# Nanobody mutations against lumazine synthase

The target is 6,7-dimethyl-8-ribityllumazine synthase.

Target sequence: MTDTPHIMVVDARVHEDIADELARGAVAELDRAGATHIRYGVPGCLELPAAIMYAIRSMDFFTARKRFDGYVALGCVIRGETTRYETICAESARGLQDLALRYSLAVGNGILTVENREQAWARANVGSVNMGGRAARACLDMIDLKRKFRLYPR

Starting nanobody, numbered sequentially along the chain: QVQLQESGGGLVQAGGSLRLSCAASGRISSSYGMGWFRQAPGKEREFVAAISWDGSDTKYVDSVKGRFTISRDNSKNTVYLEMNSLKPEDTAVYYCGAGTMTDYRNSWRLHPLYWGQGTQVTVSS

Backbone model:
Amino acid sequence: MTDTPHIMVVDARVHEDIADELARGAVAELDRAGATHIRYGVPGCLELPAAIMYAIRSMDFFTARKRFDGYVALGCVIRGETTRYETICAESARGLQDLALRYSLAVGNGILTVENREQAWARANVGSVNMGGRAARACLDMIDLKRKFRLYPR
Amino acid sequence: QVQLQESGGGLVQAGGSLRLSCAASGRISSSYGMGWFRQAPGKEREFVAAISWDGSDTKYVDSVKGRFTISRDNSKNTVYLEMNSLKPEDTAVYYCGAGTMTDYRNSWRLHPLYWGQGTQVTVSS
Repeated sequence: MTDTPHIMVVDARVHEDIADELARGAVAELDRAGATHIRYGVPGCLELPAAIMYAIRSMDFFTARKRFDGYVALGCVIRGETTRYETICAESARGLQDLALRYSLAVGNGILTVENREQAWARANVGSVNMGGRAARACLDMIDLKRKFRLYPR
Repeated sequence: QVQLQESGGGLVQAGGSLRLSCAASGRISSSYGMGWFRQAPGKEREFVAAISWDGSDTKYVDSVKGRFTISRDNSKNTVYLEMNSLKPEDTAVYYCGAGTMTDYRNSWRLHPLYWGQGTQVTVSS
């Protein structure tokens, strides 16, 4: 029996350089913890909850498939001139929270919601804030909590 | 810490063949893809070939398709690049890389986290 977590990492590809730095931090943290992962890209942050839902539905239909123990969602939303920023931030967060609560998922949220690219880099930078790594750590911590309640690997 | 060590480089006549090897010391995550990149003098490092973590998918830059073959032996933590029909344009330092793979838009891309020191390949005319 193995206690190695298997993690779905999904990143929004709108700001690819920021997303890559977030993913670098997240994957490094997972590697340090001995966790394995599969990484998927999606067009934007609004697609992050749906991608996770696809994984959940796939596991419901295909019992032989290796199951994910946790989920790390990564992305970057930079405020523009319209109200689209607020909609993307609110709905992506709501979608992730809805999945986490409805399906008892361990979800690390690494979606940056910032005013400009300088703020985005400051938070993504693995050498400083490392928000991707923090999201991965949060995911792993929630997996540990689920194990205390005997809810893993689901 | 993971270290990648390339071997198999050298001098070869145009039309000849070489086999590059990249062995990992330490544990490499079973989640990682591995691949080869090259850098000619005065040029940027460019992608050559990559192989997925389970060996099921490979990718090549167009200029090497049909001539180079990437393969992987996970029991030895080693990736290979068989280079046939070598051309002077293939002259470069070849680097092994290992890291995460992003699957997006019916395609995937290797993002190395670890690099080897490189091995020189020189193809004489």

Every structure and outcome described here is a computational prediction, not a measurement.

## CDR3 along the target strand

Trial 1 makes three mutations in the nanobody's CDR3: M101V, T102I and D103F. M101 only grazes target R39, T102 hydrogen-bonds to it, and D103 pairs its backbone with target R39 and G41. The calculation strongly favors the trio, which becomes the template for further mutations. V101 stays peripheral, I102 lies against target R13, R39, Y40 and G41, and F103 keeps the backbone pairing while adding contact with target I38 and Y40. Burying more nonpolar surface along the strand probably helps, though no single mutation can take the credit.

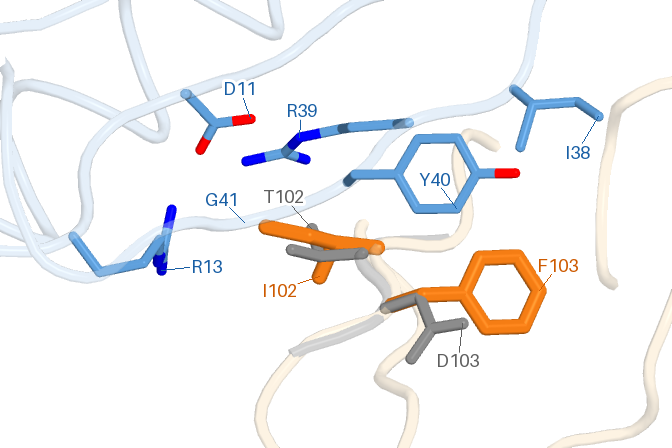
T102I and D103F near target R13 and I38 to G41, with old side chains gray, new ones orange and target residues blue. The close-ups each come from a single predicted structure, whose polar contacts are dashed; a bond that most other predictions lack is treated as absent in the text.

Trial 2 tries V101Y, where the valine hardly reaches target R39. The calculation disfavors it. Tyrosine makes no more contact than valine, and binder F103 loses target I38, so the larger ring may disturb its neighbors.

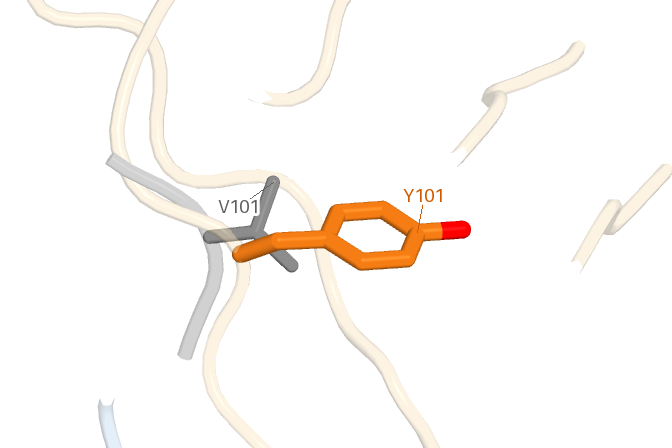
V101Y, with no target residue close enough to be drawn.

In trial 3, T100A replaces a threonine that touches target V27 and R39 and hydrogen-bonds to target H37. This is strongly disfavored. Alanine retains only V27, and binder L113 shifts from target V27 to A28. The threonine likely matters because it both fills this spot and supplies a hydroxyl to H37.

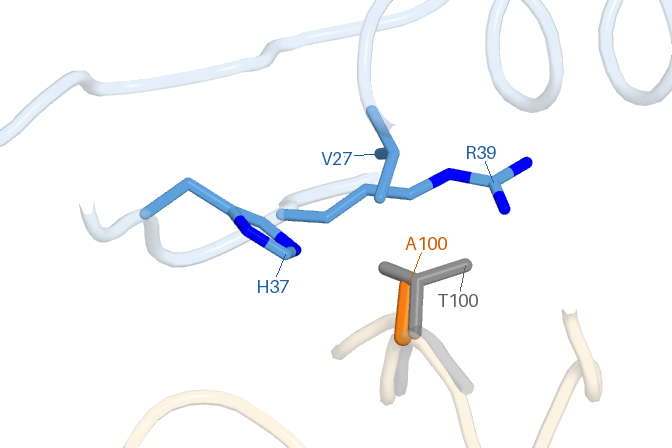
T100A with target V27, H37 and R39.

## The helix face and its surroundings

Trial 4 introduces L113F at a CDR3 leucine resting on R24 and V27 of the target helix. The calculation favors the change, and it joins the template. Phenylalanine has the same partners, while binder Y32 gains contact with target D31 and binder T100 loses V27. A flat ring plausibly covers the valine and the arginine's long side chain better.

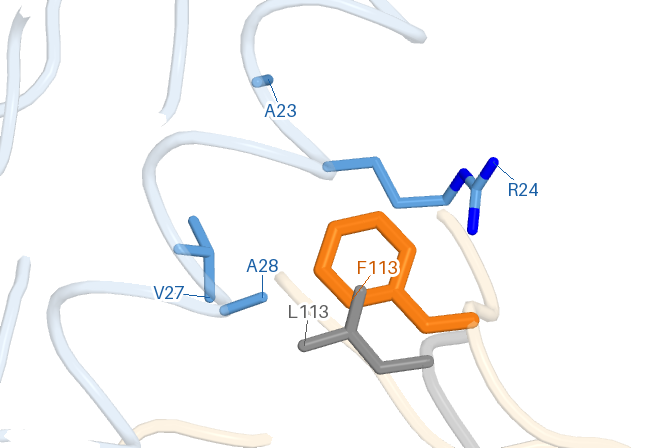
L113F with target A23, R24, V27 and A28.

Trial 5 combines Y32F, I102L and H111S. In CDR1, Y32 touches target V27, D31 and H37 and hydrogen-bonds to D31. I102 lies along the strand, and H111 in CDR3 touches target D20 and hydrogen-bonds to R39. The calculation has no real preference, so the template stays. F32 loses its hydrogen bond, L102 loses G41, and S111 only brushes R39. New contacts from binder S31 to target T36 and binder T100 to target V27 may compensate.

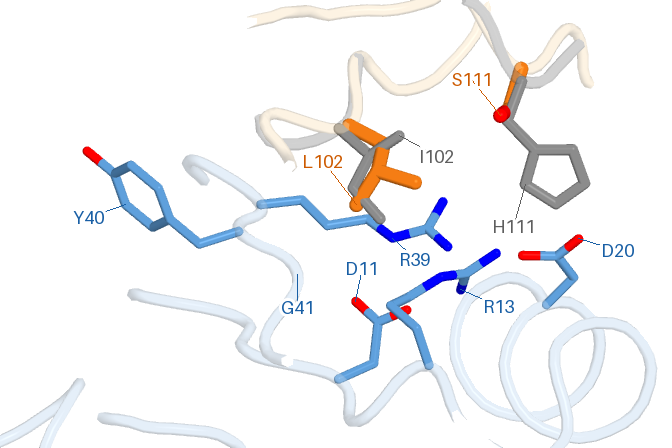
I102L and H111S with target D11, R13, D20 and R39 to G41.

Trial 6 takes H111S alone, removing the histidine beside target D20 and R39. By itself it is disfavored. Serine hydrogen-bonds to both, yet binder S31 and Y32 lose their hold on target H37. The cost may therefore arise in CDR1, away from the mutation.

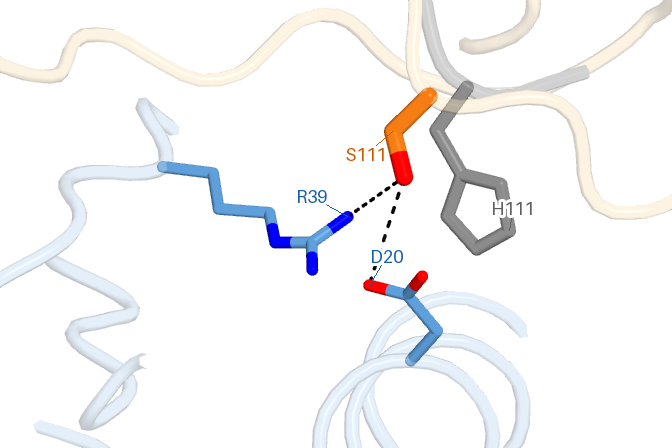
H111S with target D20 and R39.

Trial 7 isolates Y32F, deleting the hydroxyl that bonds to target D31. The calculation is indifferent, and Y32 is kept. The ring still meets target V27, D31 and H37, which suggests that the hydrogen bond adds little.

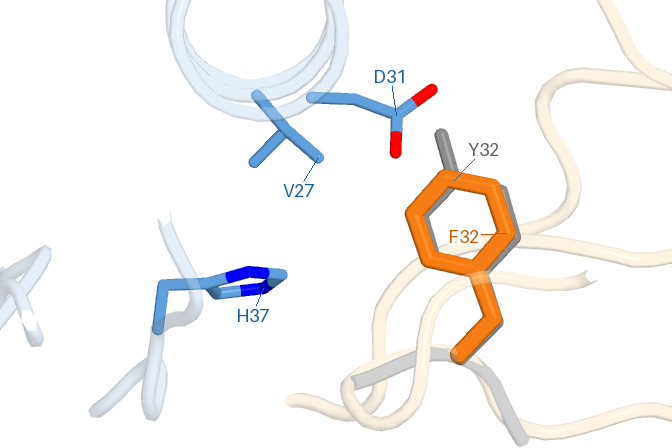
Y32F with target V27, D31 and H37.

Trial 8 makes W53S in CDR2, where the tryptophan has no consistent target contact. This is neither favored nor disfavored, and W53 stays. Serine makes no steady contact either, as fits a position outside the core of the interface.

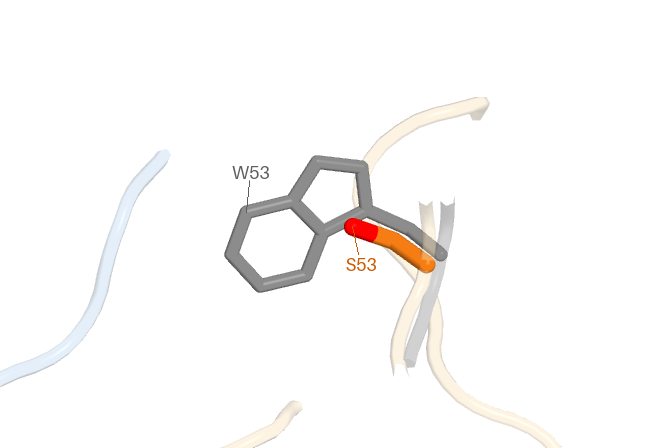
W53S, with no target residue near enough to show.

With F113Y, trial 9 adds a hydroxyl to the ring over target R24 and V27. The calculation favors tyrosine, which is carried forward. Its partners are unchanged and binder H111 eases away from target D20, so the contacts do not explain the gain. A polar ring edge may simply suit a partly exposed site beside arginine.

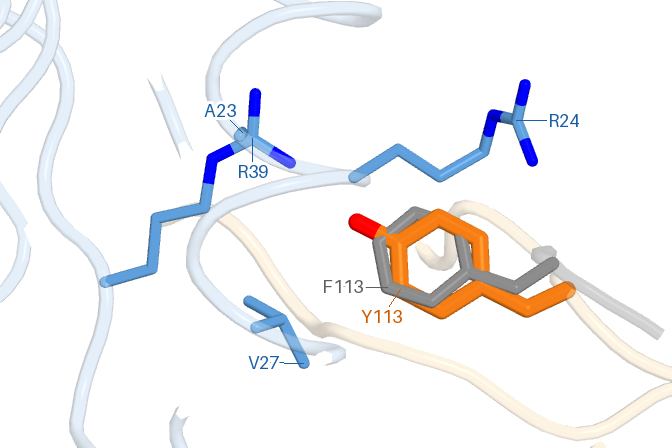
F113Y with target A23, R24, V27 and R39.

## CDR1 and CDR3 at the two ends of the strand

Trial 10 brings together S31E, I102L and Y104V. Binder S31 touches target H37 and hydrogen-bonds to its backbone, I102 covers the strand, and Y104 lies against target R13, G41, V42 and P43. The set is strongly disfavored by the calculation, and no reliable binding arrangement emerges. Since I102L was tolerated in trial 5's combination, suspicion falls more on the other two mutations.

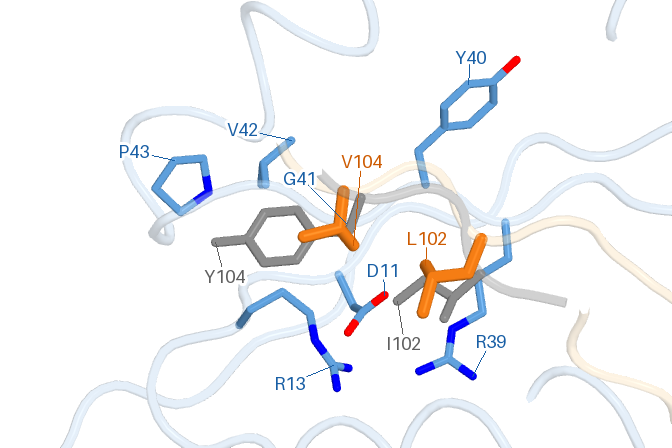
I102L and Y104V with target D11, R13 and R39 to P43.

Trial 11 tests S31K, Y32F and I102T, altering both CDR1 contacts with target H37 and the isoleucine beside target R39 to G41. The calculation strongly disfavors this, and cannot place the nanobody with confidence. Y32F was neutral alone, so the long, charged K31 or the smaller, more polar T102 is a likelier cause.

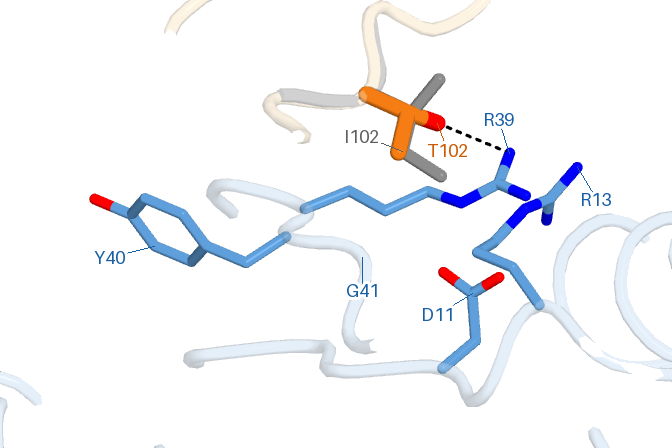
I102T with target D11, R13 and R39 to G41.

Trial 12 makes Y32F, Y104L and Y113I, replacing the tyrosines at target D31, at G41 to P43, and at R24 and V27, respectively. The variant is disfavored. F32 keeps its ring contacts, I113 adds target A28, and binder Y114 bonds to target D31, but L104 reaches only G41. Lost coverage at 104 is a plausible cause, although the missing ring at 113 could contribute.

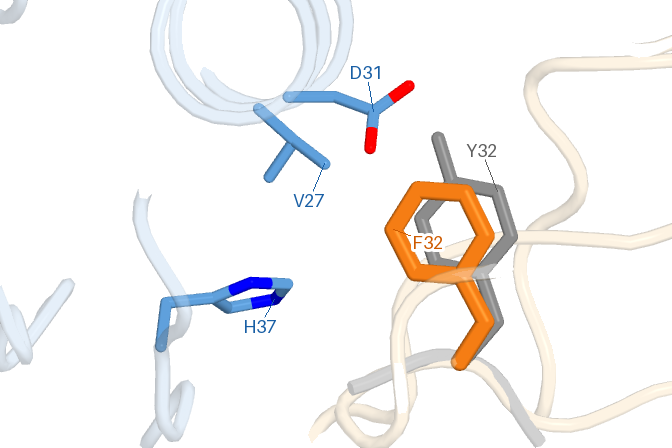
Y32F with target V27, D31 and H37.

Trial 13 changes only the serine that bonds to the backbone of target H37, with S31N. The calculation comes out strongly against it. Asparagine keeps that bond and also touches target T36, while binder Y32 loses H37. These modest shifts hardly explain so large an effect, but the site may have room only for a small side chain.

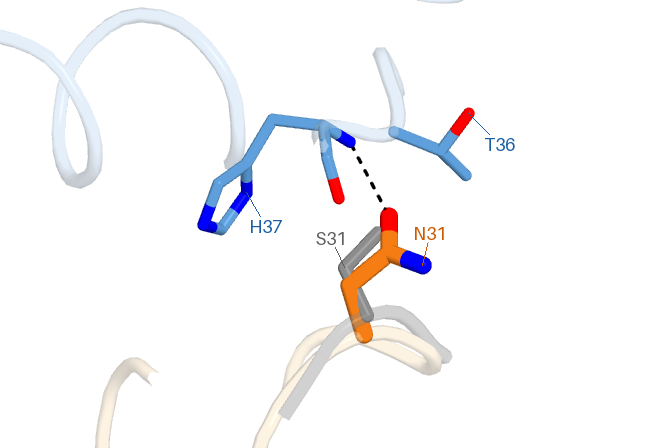
S31N with target T36 and H37.

Trial 14 applies S31A, I102R and Y104N to the serine at target H37 and the two CDR3 residues that touch target R13 and G41. These are strongly disfavored, and the predicted complex is too uncertain for its contacts to be read. Losing a hydroxyl, putting positive charge near target R13 and R39, and removing a broad ring could each hurt.

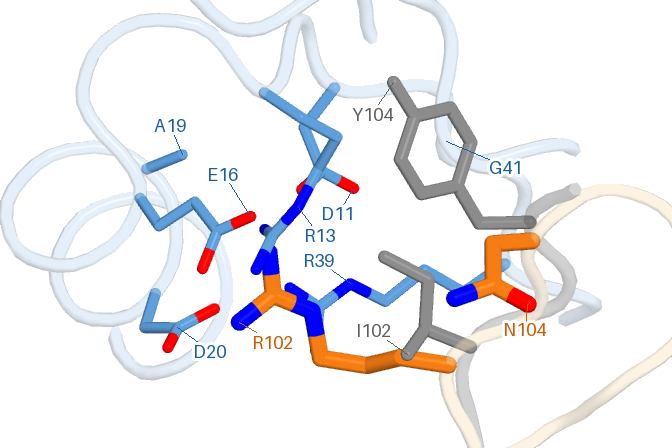
I102R and Y104N, laid onto the template's pose, with target D11, R13, E16, A19, D20, R39 and G41.

## Around target R13, with changes in CDR1

In trial 15, H111K replaces a histidine that now only skims target R13, D20 and R39. The calculation sees little difference, so H111 remains. Lysine forms a salt bridge with D20 but also approaches the positive R13, and the attraction and repulsion may cancel.

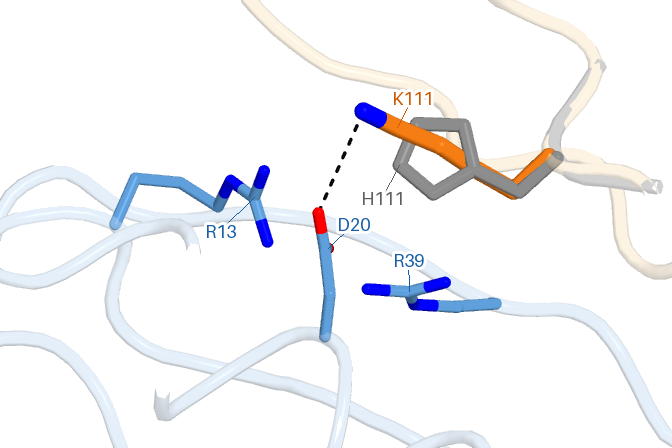
H111K with target R13, D20 and R39.

Trial 16 combines S29T, T100A and I102F. In CDR1, S29 grazes target D31, while T100 engages target H37 and R39 and I102 spans target R13 and R39 to G41. The calculation strongly disfavors the result. F102 keeps the isoleucine's partners, but T29 has no steady contact and A100 loses the H37 bond. Binder S31, Y32 and Y113 each shed contact too. Given trial 3, T100A could account for much of this.

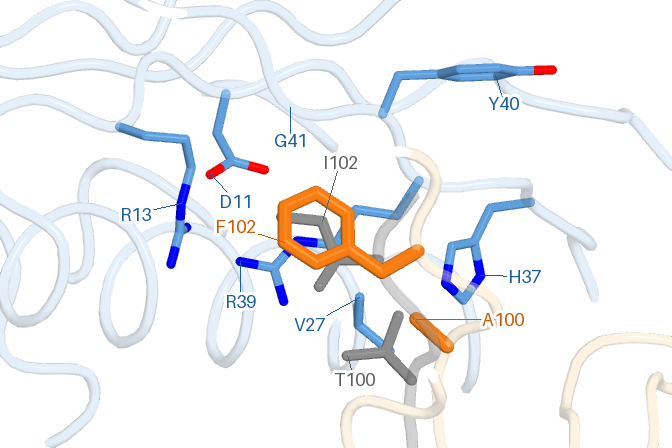
I102F and T100A with target D11, R13, V27, H37 and R39 to G41.

Trial 17 makes S29L, Y104R and Y113F, changing the light contact with target D31, the ring at target R13 and G41 to P43, and the ring on the helix. It is strongly disfavored. L29 makes no steady contact, and F113 adds target A23 but reverses a favored mutation. R104 forms a salt bridge with target E16, yet abandons G41 to P43 and sits near the like-charged R13. Binder S31 also loses its backbone bond to target H37. The salt bridge apparently cannot offset these losses.

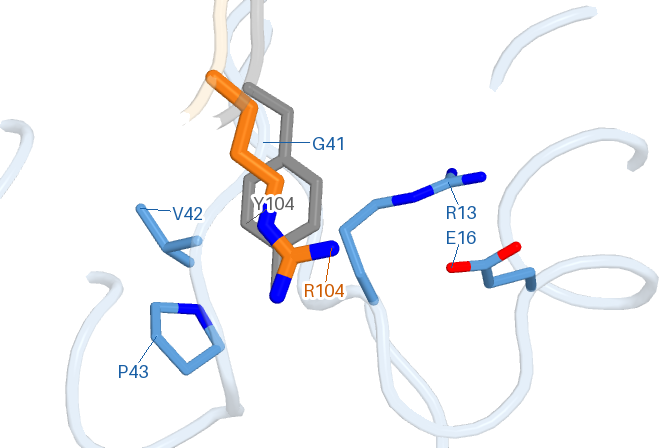
Y104R with target R13, E16 and G41 to P43.

Trial 18 tries S29L, I102H and F103Y, altering the serine near target D31, the isoleucine along the strand and the ring on target I38 and Y40. The calculation prefers the template and disfavors this set. L29 remains marginal, Y103 keeps its contacts, and H102 adds hydrogen bonds to target D11 and the G41 backbone, while binder Y104 loses target P43. Burying more polar groups may cost more than the new bonds return.

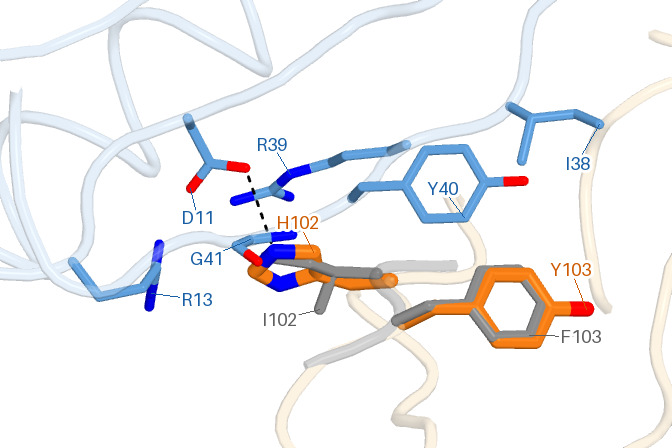
I102H and F103Y with target D11, R13 and I38 to G41.

## What the target wants from a binder

The best design is the one from trial 9, carrying M101V, T102I, D103F and L113Y. The calculation strongly favors it over the start and predicts its interface with confidence.

Final sequence: QVQLQESGGGLVQAGGSLRLSCAASGRISSSYGMGWFRQAPGKEREFVAAISWDGSDTKYVDSVKGRFTISRDNSKNTVYLEMNSLKPEDTAVYYCGAGTVIFYRNSWRLHPYYWGQGTQVTVSS

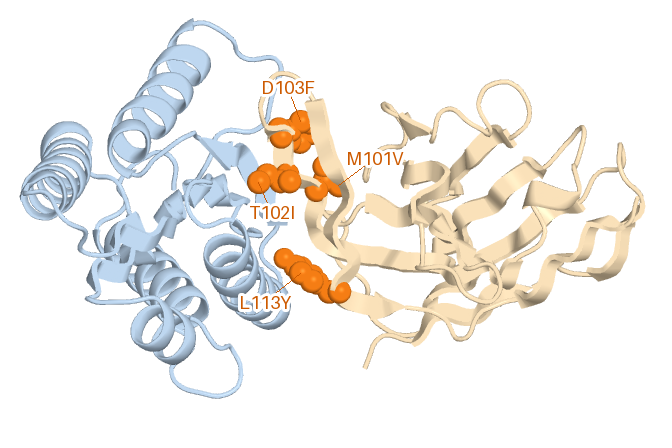
The final complex, with the target pale blue, the binder pale orange and the side chains that differ from the start as orange spheres.

The predictions favor a CDR3 that pairs its backbone with target R39 and G41 and covers the nearby surface with nonpolar and aromatic side chains. Binder I102 and F103 do this along the strand, and Y104 extends the cover to target P43. Every replacement of Y104 is disfavored, though always alongside other mutations. Over target R24 and V27, binder position 113 prefers an aromatic ring, with tyrosine ahead of phenylalanine.

At target H37, the predictions favor the small hydroxyl side chains of binder S31 and T100. Binder Y32 can spare its hydroxyl, and W53 appears dispensable, although it touches target I38 in the final model. Binder position 111 accepts histidine or lysine, while serine alone is disfavored.

Avoid enlarging binder S31, trimming T100 to alanine or putting tyrosine at 101, and be wary of positive charge near target R13. Extra hydrogen bonds and salt bridges do not by themselves improve predicted binding here, particularly when existing contacts are lost along the way.